# Designing a minibinder for chicken CREG1, swap by swap

The target is Protein CREG1 from Gallus gallus.

Target sequence: TIPPPEEAARMARFVLHNCDWGALATLSAQEGLRGRPFANIFSISDGAPGPGGGSGVPYLYLTDMEISVQDLEVNSNASLTVSLAQTPYCKKHRYDPQNPLCAHIIFCGSIVKVNDSEAALAKKALFTRHPEMESWPKDHNWFYAKFNITNIWVLDYFGGLKIVTPEEYYNVKP

Starting binder: QSNDMEAQVLAYEYLIEYKKNGGDTSDKEALKKYLKEKLKEEGIDDDFVDEFVDDYVDFVEEFQ

Modelled complex:
């Protein structure tokens, strides 16, 4: 069930869990775009879709061949945006994608490679939600990564921005 | 809680299989029957499965 809007941390966990992808913003390192904001779409997962929730950790499956990943090698800082606009929810309720009732969550932080002890968990989260990833070309040196969250912002339709700490975010009961 | 996570993974895998085999996810009763059978066959507690699948199918309608 969708959380009440006033429970910002729970909403952030809920929206991330219900999105298969997000918009990842990096600072461009490309010669013609150096220093400009650069946003692209990436598959994400914090676990299998479902009403029981996920871990809240946005896992990614990446290769150095991607322009955004090349940007991250220069500056690992990034933002990740997810919204219920990515699901059937907002269209079913006739919410415009810009309407905060069509929830928007902005994560700021950095992209880091997962270590060997976390790799099995990342793989299960990613390949369960995105089975096609198992068939992606093996010679592209794919690696598991996660978004290391330092800031979470939730748009509030009552006229403001709600700020959620990572502690509040990760302590939400699933 | 571990039952929730195991059931959620299995339900999603069976949902994908159901769709690949031509199943109609808008037929909520058929989907419920299918998922309940499959999850009980996996050994998940019957009472838990019945409640979980009802919630799961509502989730499918709203968010998938």

All structures and binding effects here are computed, and would need experiments to confirm them.

## 1. What do Q8F and D55M do to the binder?

Prediction: The design is far less likely to bind, by the model, and the start remains the running best.

Q8, on the binder's first helix, hydrogen-bonds to the backbone of target loop residues A48, G52 and G53. D55, on the third helix, only grazes target P51. Phenylalanine cannot supply those hydrogen bonds, a plausible cost, but the variant has no reliable pose to inspect.

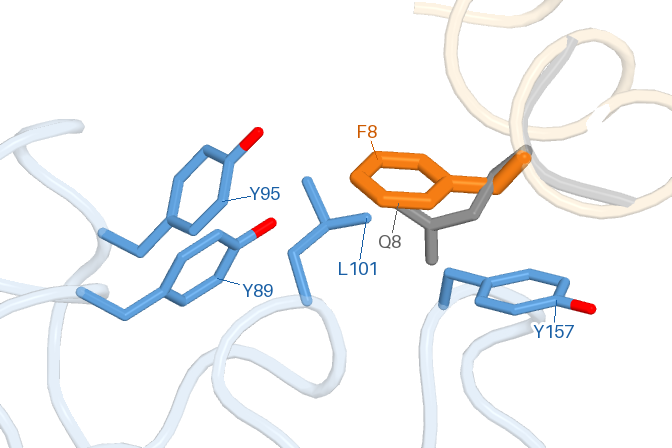
Q8F near target Y89, Y95, L101 and Y157, with the old binder laid onto the new pose (old side chain gray, new orange, target blue). Here and below, any dashes link polar atoms that lie close in one sampled model; the text follows the consensus of the predictions, so the two can differ.

## 2. How does the binder respond to M5R with Q8L?

Prediction: It ranks far worse, and neither swap is kept.

Both sit on the first helix, where M5 merely brushes target G53. Leucine is close to glutamine in size but lacks the amide that bonds to the target loop. That may matter, although the model cannot place this binder with confidence.

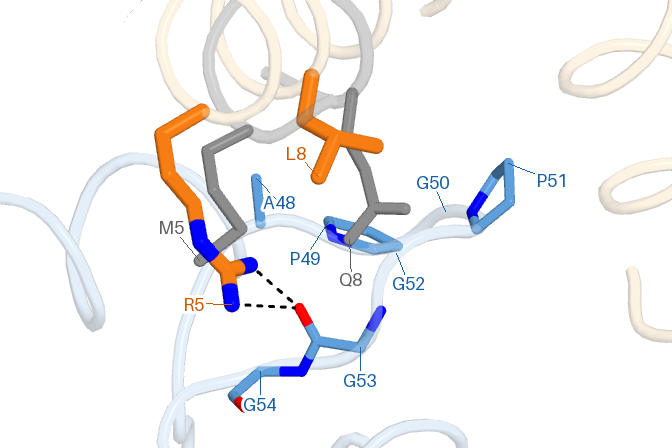
Q8L and M5R beside the target loop from A48 to G54.

## 3. What happens with Q8N alone?

Prediction: The binder is predicted to bind more weakly, so Q8 stays.

Asparagine keeps the amide on a shorter arm. It retains the backbone hydrogen bonds to target A48, G52 and G53 and adds G50, while binder D4, M5 and F52 gain packing against the same loop. These contacts do not explain the decline.

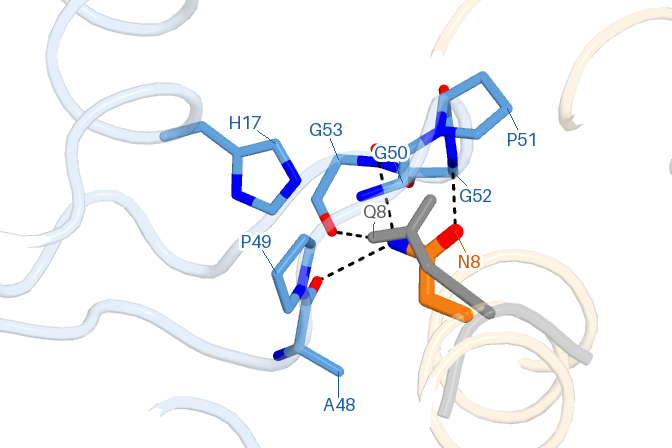
Q8N with target H17 and the loop from A48 to G53.

## 4. What is the effect of E13V with Y56L?

Prediction: The pair is expected to reduce affinity sharply and is dropped.

E13, on the first helix, hardly reaches target T128, whereas Y56, on the third, rests against target G50 and P51. Aromatic rings stack well on glycine and proline, so leucine may be a poor substitute. No dependable pose emerges, and either swap could be responsible.

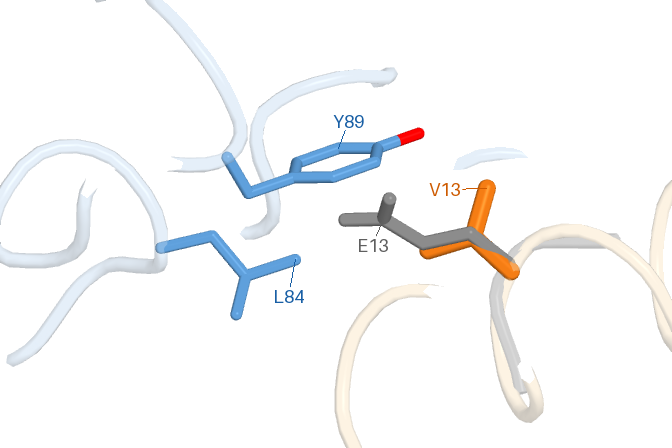
E13V near target L84 and Y89, with the old binder laid onto the new pose.

## 5. How does Q8N fare alongside Y14H?

Prediction: The design ranks about level with the start, which remains the running best.

Binder N8 again bonds to the target loop's backbone, while Y12 loses its packing on target R129. Position 14, on the first helix, makes no lasting target contact as tyrosine or histidine. Y14H seems to offset the cost of Q8N, for reasons the contacts leave unclear.

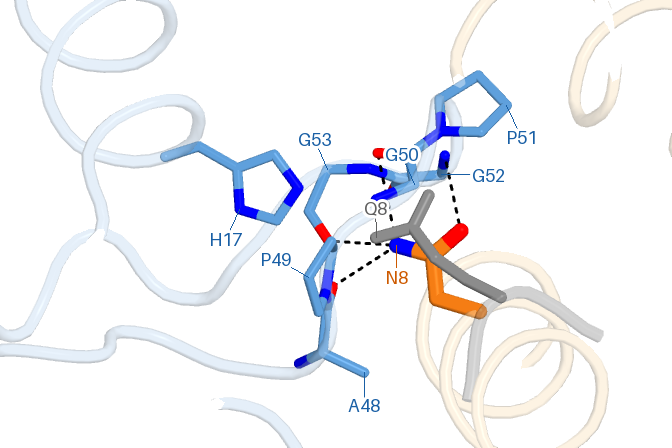
Q8N beside target H17 and residues A48 to G53.

## 6. What comes of Q8W and Q64W?

Prediction: Binding becomes much less likely, by the model, and both swaps are discarded.

Q64, at the binder's tail, only skims target P49 and P88. At position 8, tryptophan puts a bulky ring system where a slender amide meets the target backbone. Crowding is a reasonable guess, though the new pose is too uncertain to confirm it.

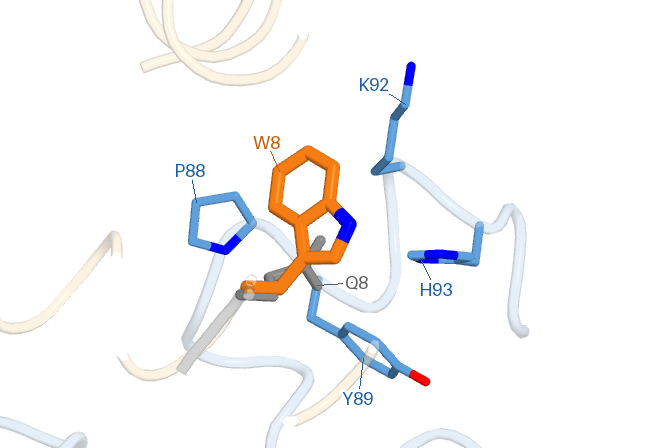
Q8W near target P88, Y89, K92 and H93, with the old binder laid onto the new pose.

## 7. What does F59W change?

Prediction: The binder is predicted to bind more tightly and becomes the running best.

F59, on the third helix, lies against target P49, G50 and P51. Tryptophan preserves that packing and adds a hydrogen bond to N18 on a target helix. Its ring NH, which phenylalanine lacks, probably suits a spot where a proline-rich surface borders a polar side chain.

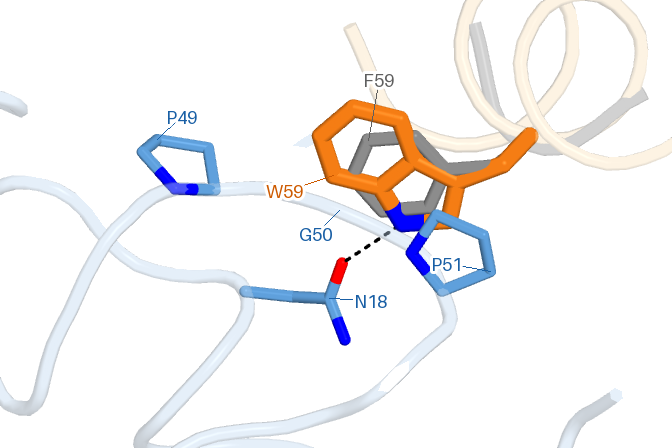
F59W with target N18, P49, G50 and P51.

## 8. Where do Y12L and Q64M lead?

Prediction: The variant ranks far below the running best and is set aside.

Y12, on the first helix, spans target P49 in the loop and T128 and R129 on a helix, while binder Q64 scarcely meets target P88. Leucine may be too short to bridge those surfaces, but there is no trustworthy pose, and the swaps are not separated.

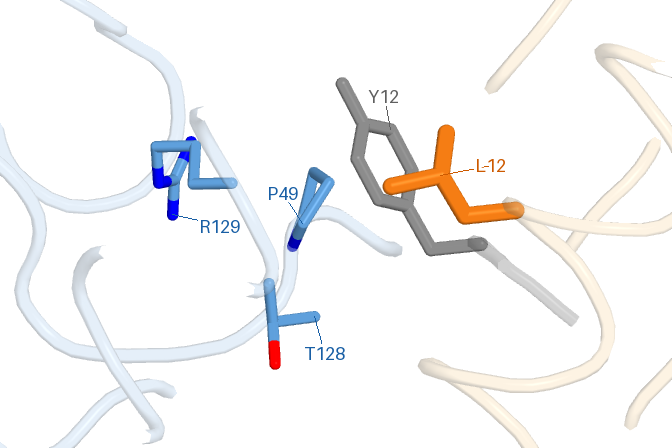
Y12L with target P49, T128 and R129.

## 9. What if Q8L is paired with Y12R?

Prediction: A large loss of affinity is expected, so the running best stands.

These first-helix swaps remove both the amide that bonds to target A48, G52 and G53 and the ring that lies on target P49. Arginine might also be repelled by target R129. This is inference, since the model finds no convincing placement.

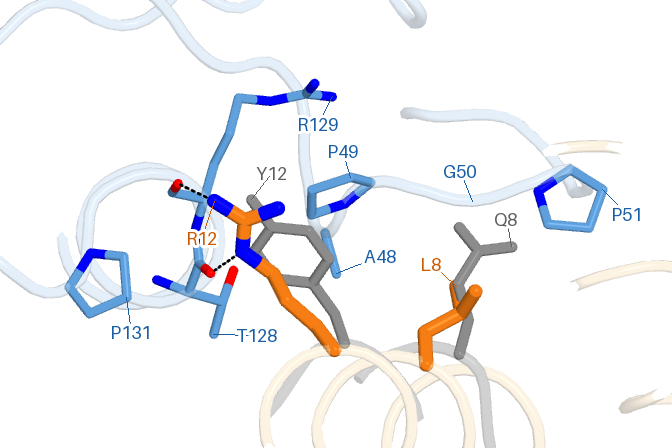
Q8L and Y12R with target A48 to P51, T128, R129 and P131.

## 10. What do Q1S, M5E and V9A do together?

Prediction: The modelled interface improves, and all three swaps enter the running best.

Position 1, at the binder's tip, has no stable target contact before or after. On the first helix, M5E gives up a faint touch on target G52 and G53, and V9A trades packing on target A48 for light contact with A48 and T128. A smaller residue 9 may let the helix settle more comfortably, though this trial alone cannot assign credit.

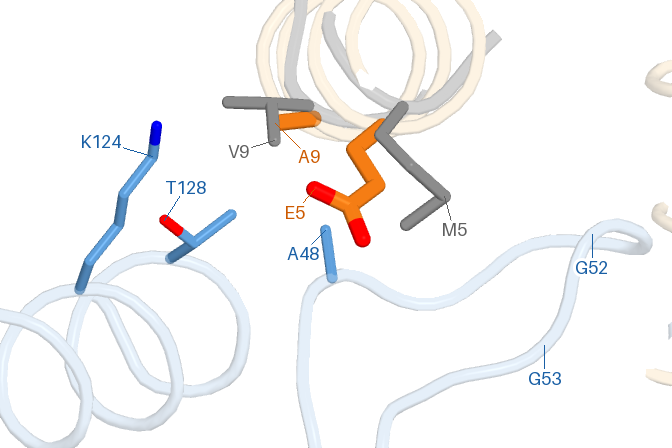
V9A and M5E with target A48, G52, G53, K124 and T128.

## 11. How does Q8N combine with D55E?

Prediction: The design ranks slightly better, and both swaps are carried forward.

Binder N8 bonds to the backbone of target A48 and G52, letting go of G53, and E55 rests on target P51 as D55 does in the previous design. Binder E5 now nestles against target G47 and A48 and bonds to the A48 backbone, while Y12 loses target T128. The shorter amide may work better with E5 and A9 nearby, but D55E could also contribute.

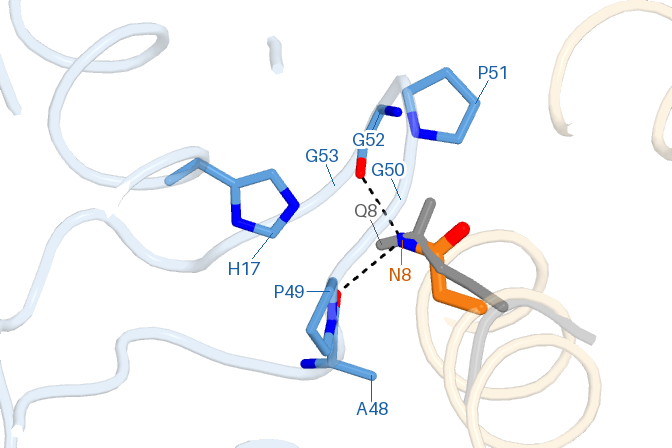
Q8N alongside target H17 and the stretch from A48 to G53.

## 12. What follows from Y14H and E37K?

Prediction: Expected affinity is essentially unchanged, and the swaps are not adopted.

Position 14 on the first helix and position 37 on the second make no persistent target contact in either form, which may be why even a charge reversal matters little. A backbone hydrogen bond between binder E62 and target Y89 disappears without evident cost.

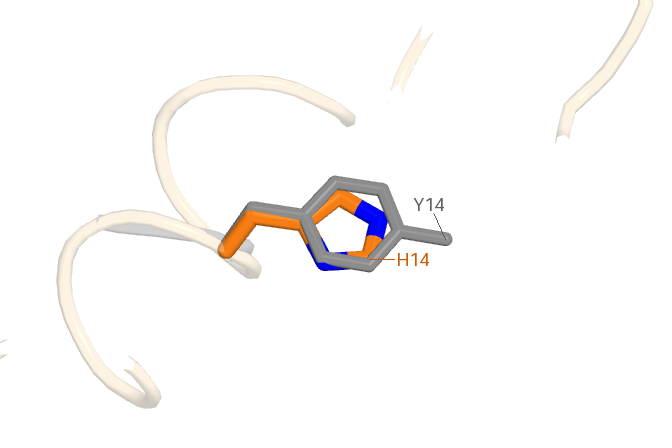
Y14H, with no target residue close enough to draw.

## 13. How does D4I play out?

Prediction: The modelled interface is about as good as before, so D4 stays.

On the first helix, D4 just grazes target G53, whereas isoleucine packs against target G52. Binder N8 shifts its hydrogen bonds from the backbone of target A48 and G52 to that of G50 and P51, and E5 loses target G47. The gains and losses appear to cancel.

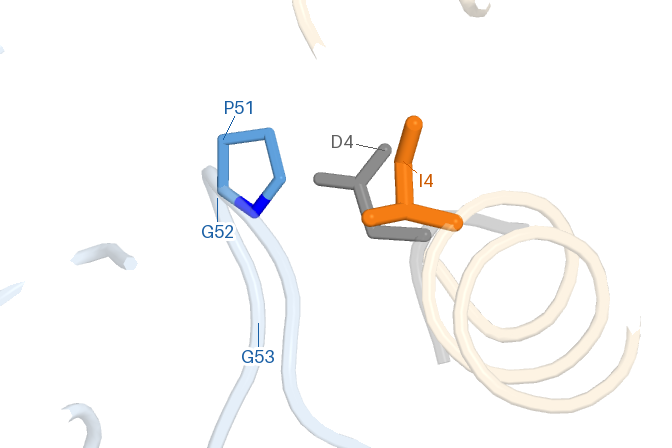
D4I with target P51, G52 and G53.

## 14. What results from E5S, A9Y and F63V?

Prediction: The binder is predicted to bind far more weakly, and all three swaps are rejected.

On the first helix, S5 loses glutamate's hold on target G47 and A48, while Y9 spreads over target G47, A48, K124 and T128. On the third, V63 keeps target F14 and gains N18 but loses Y89, as does binder E62. A new salt bridge joins binder E6 to target K124. Bulk at position 9 or the lost contacts may outweigh these additions.

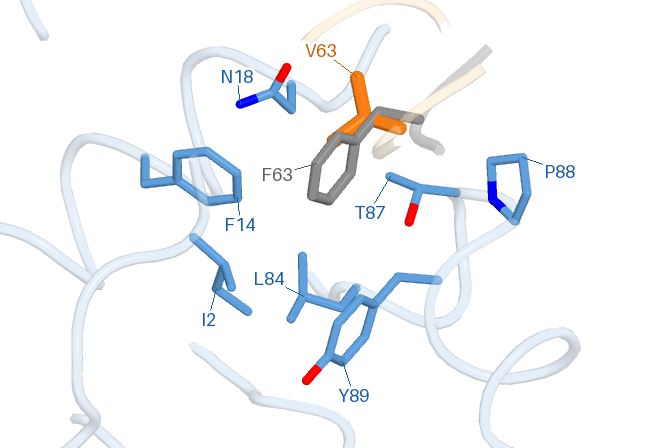
F63V with target I2, F14, N18, L84, T87, P88 and Y89.

## 15. What does A9V do by itself?

Prediction: The modelled interface deteriorates, and A9 is retained.

Valine packs more fully on target A48 and T128, but its first-helix neighbours lose out: E5 no longer packs against target G47 and A48, nor N8 against target G50. The branched side chain may prop the helix away from the loop, which suggests that V9A helps in trial 10.

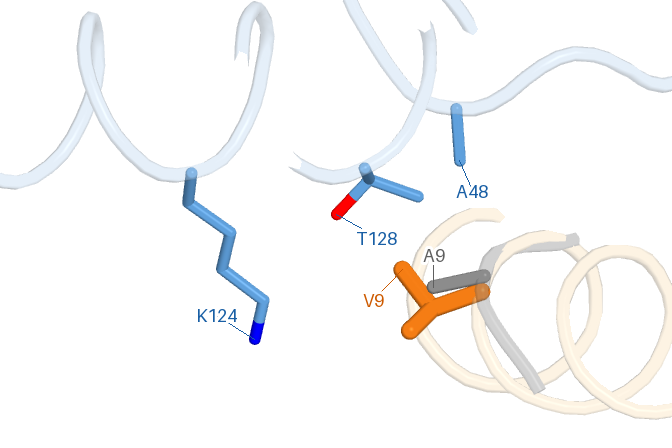
A9V with target A48, K124 and T128.

## 16. How do E5F, W59N and E61I affect the design?

Prediction: By the model, it is far less likely to bind, leaving the running best in place.

Each replaced residue makes a hydrogen bond: E5 on the first helix to target A48, and W59 and E61 on the third to target N18 and K92 respectively. Asparagine also lacks tryptophan's broad face for covering target P49 to P51. With no credible pose, the blame cannot be divided.

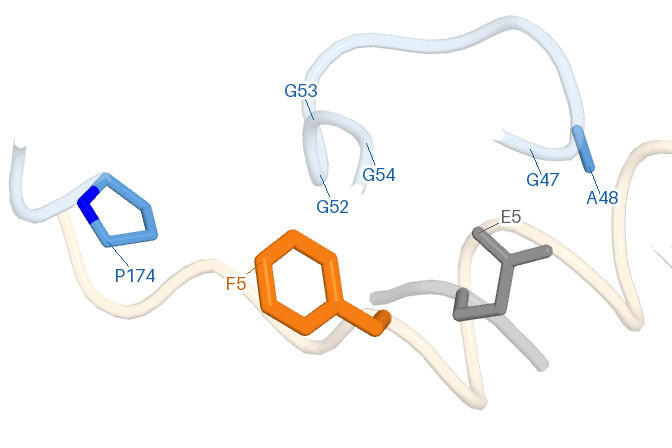
E5F with target G47, A48, G52 to G54 and P174.

## 17. What difference does E61W make?

Prediction: The swap is expected to reduce affinity and is not kept.

On the third helix, the backbone of E61 hydrogen-bonds to target K92. Tryptophan packs against that lysine instead. The packing may not repay the lost bond, and glutamate's negative charge probably suits a positive neighbour better.

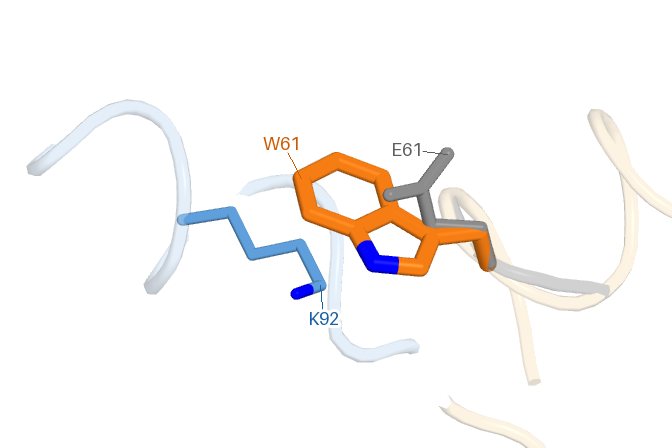
E61W with target K92.

## What does CREG1 want from a binder?

The overall best design comes from trial 11 and ranks far better than the start, with a confidently predicted interface. It carries Q1S, M5E, Q8N, V9A, D55E and F59W.

Final binder: SSNDEEANALAYEYLIEYKKNGGDTSDKEALKKYLKEKLKEEGIDDDFVDEFVDEYVDWVEEFQ

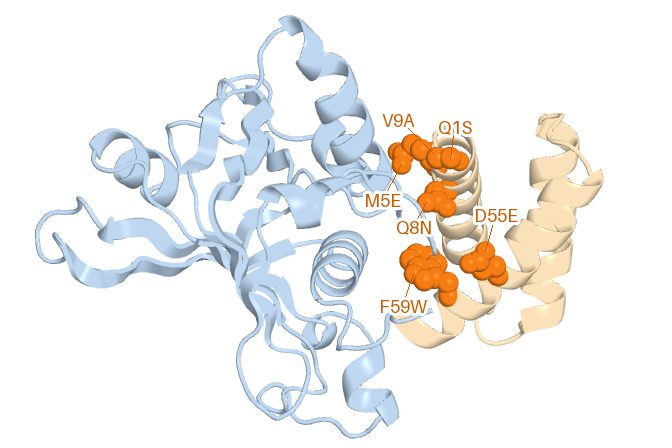
The final complex, with the target pale blue, the binder pale orange and side chains that differ from the start as orange spheres.

The predictions favor a binder that holds the target's G47 to G53 loop with two helices. This glycine-rich loop offers exposed backbone, and the first helix meets it with glutamate at 5 and an amide at 8. Whether glutamine or asparagine does better depends on the surrounding sequence. Small alanine is preferred at 9, while binder Y12 bridges target P49 and R129, and I16 covers target P131.

On the third helix, the favored design lays aromatic rings at 56 and 59 over target G50 and P51, with E55 alongside. Tryptophan at 59, which also reaches target N18, gives the clearest predicted gain from a single swap. Further along, binder E61 meets target K92, E62 meets target Y89 and H93, and F63 packs on target F14 and Y89.

The predictions argue against valine at 9 and tryptophan at 61. They also disfavor hydrophobic residues at 8, tyrosine at 9 and removing the rings at 12, 56, 59 or 63, though that evidence comes only from combined swaps. Added contacts alone are a poor guide, since several variants gain them and still rank worse.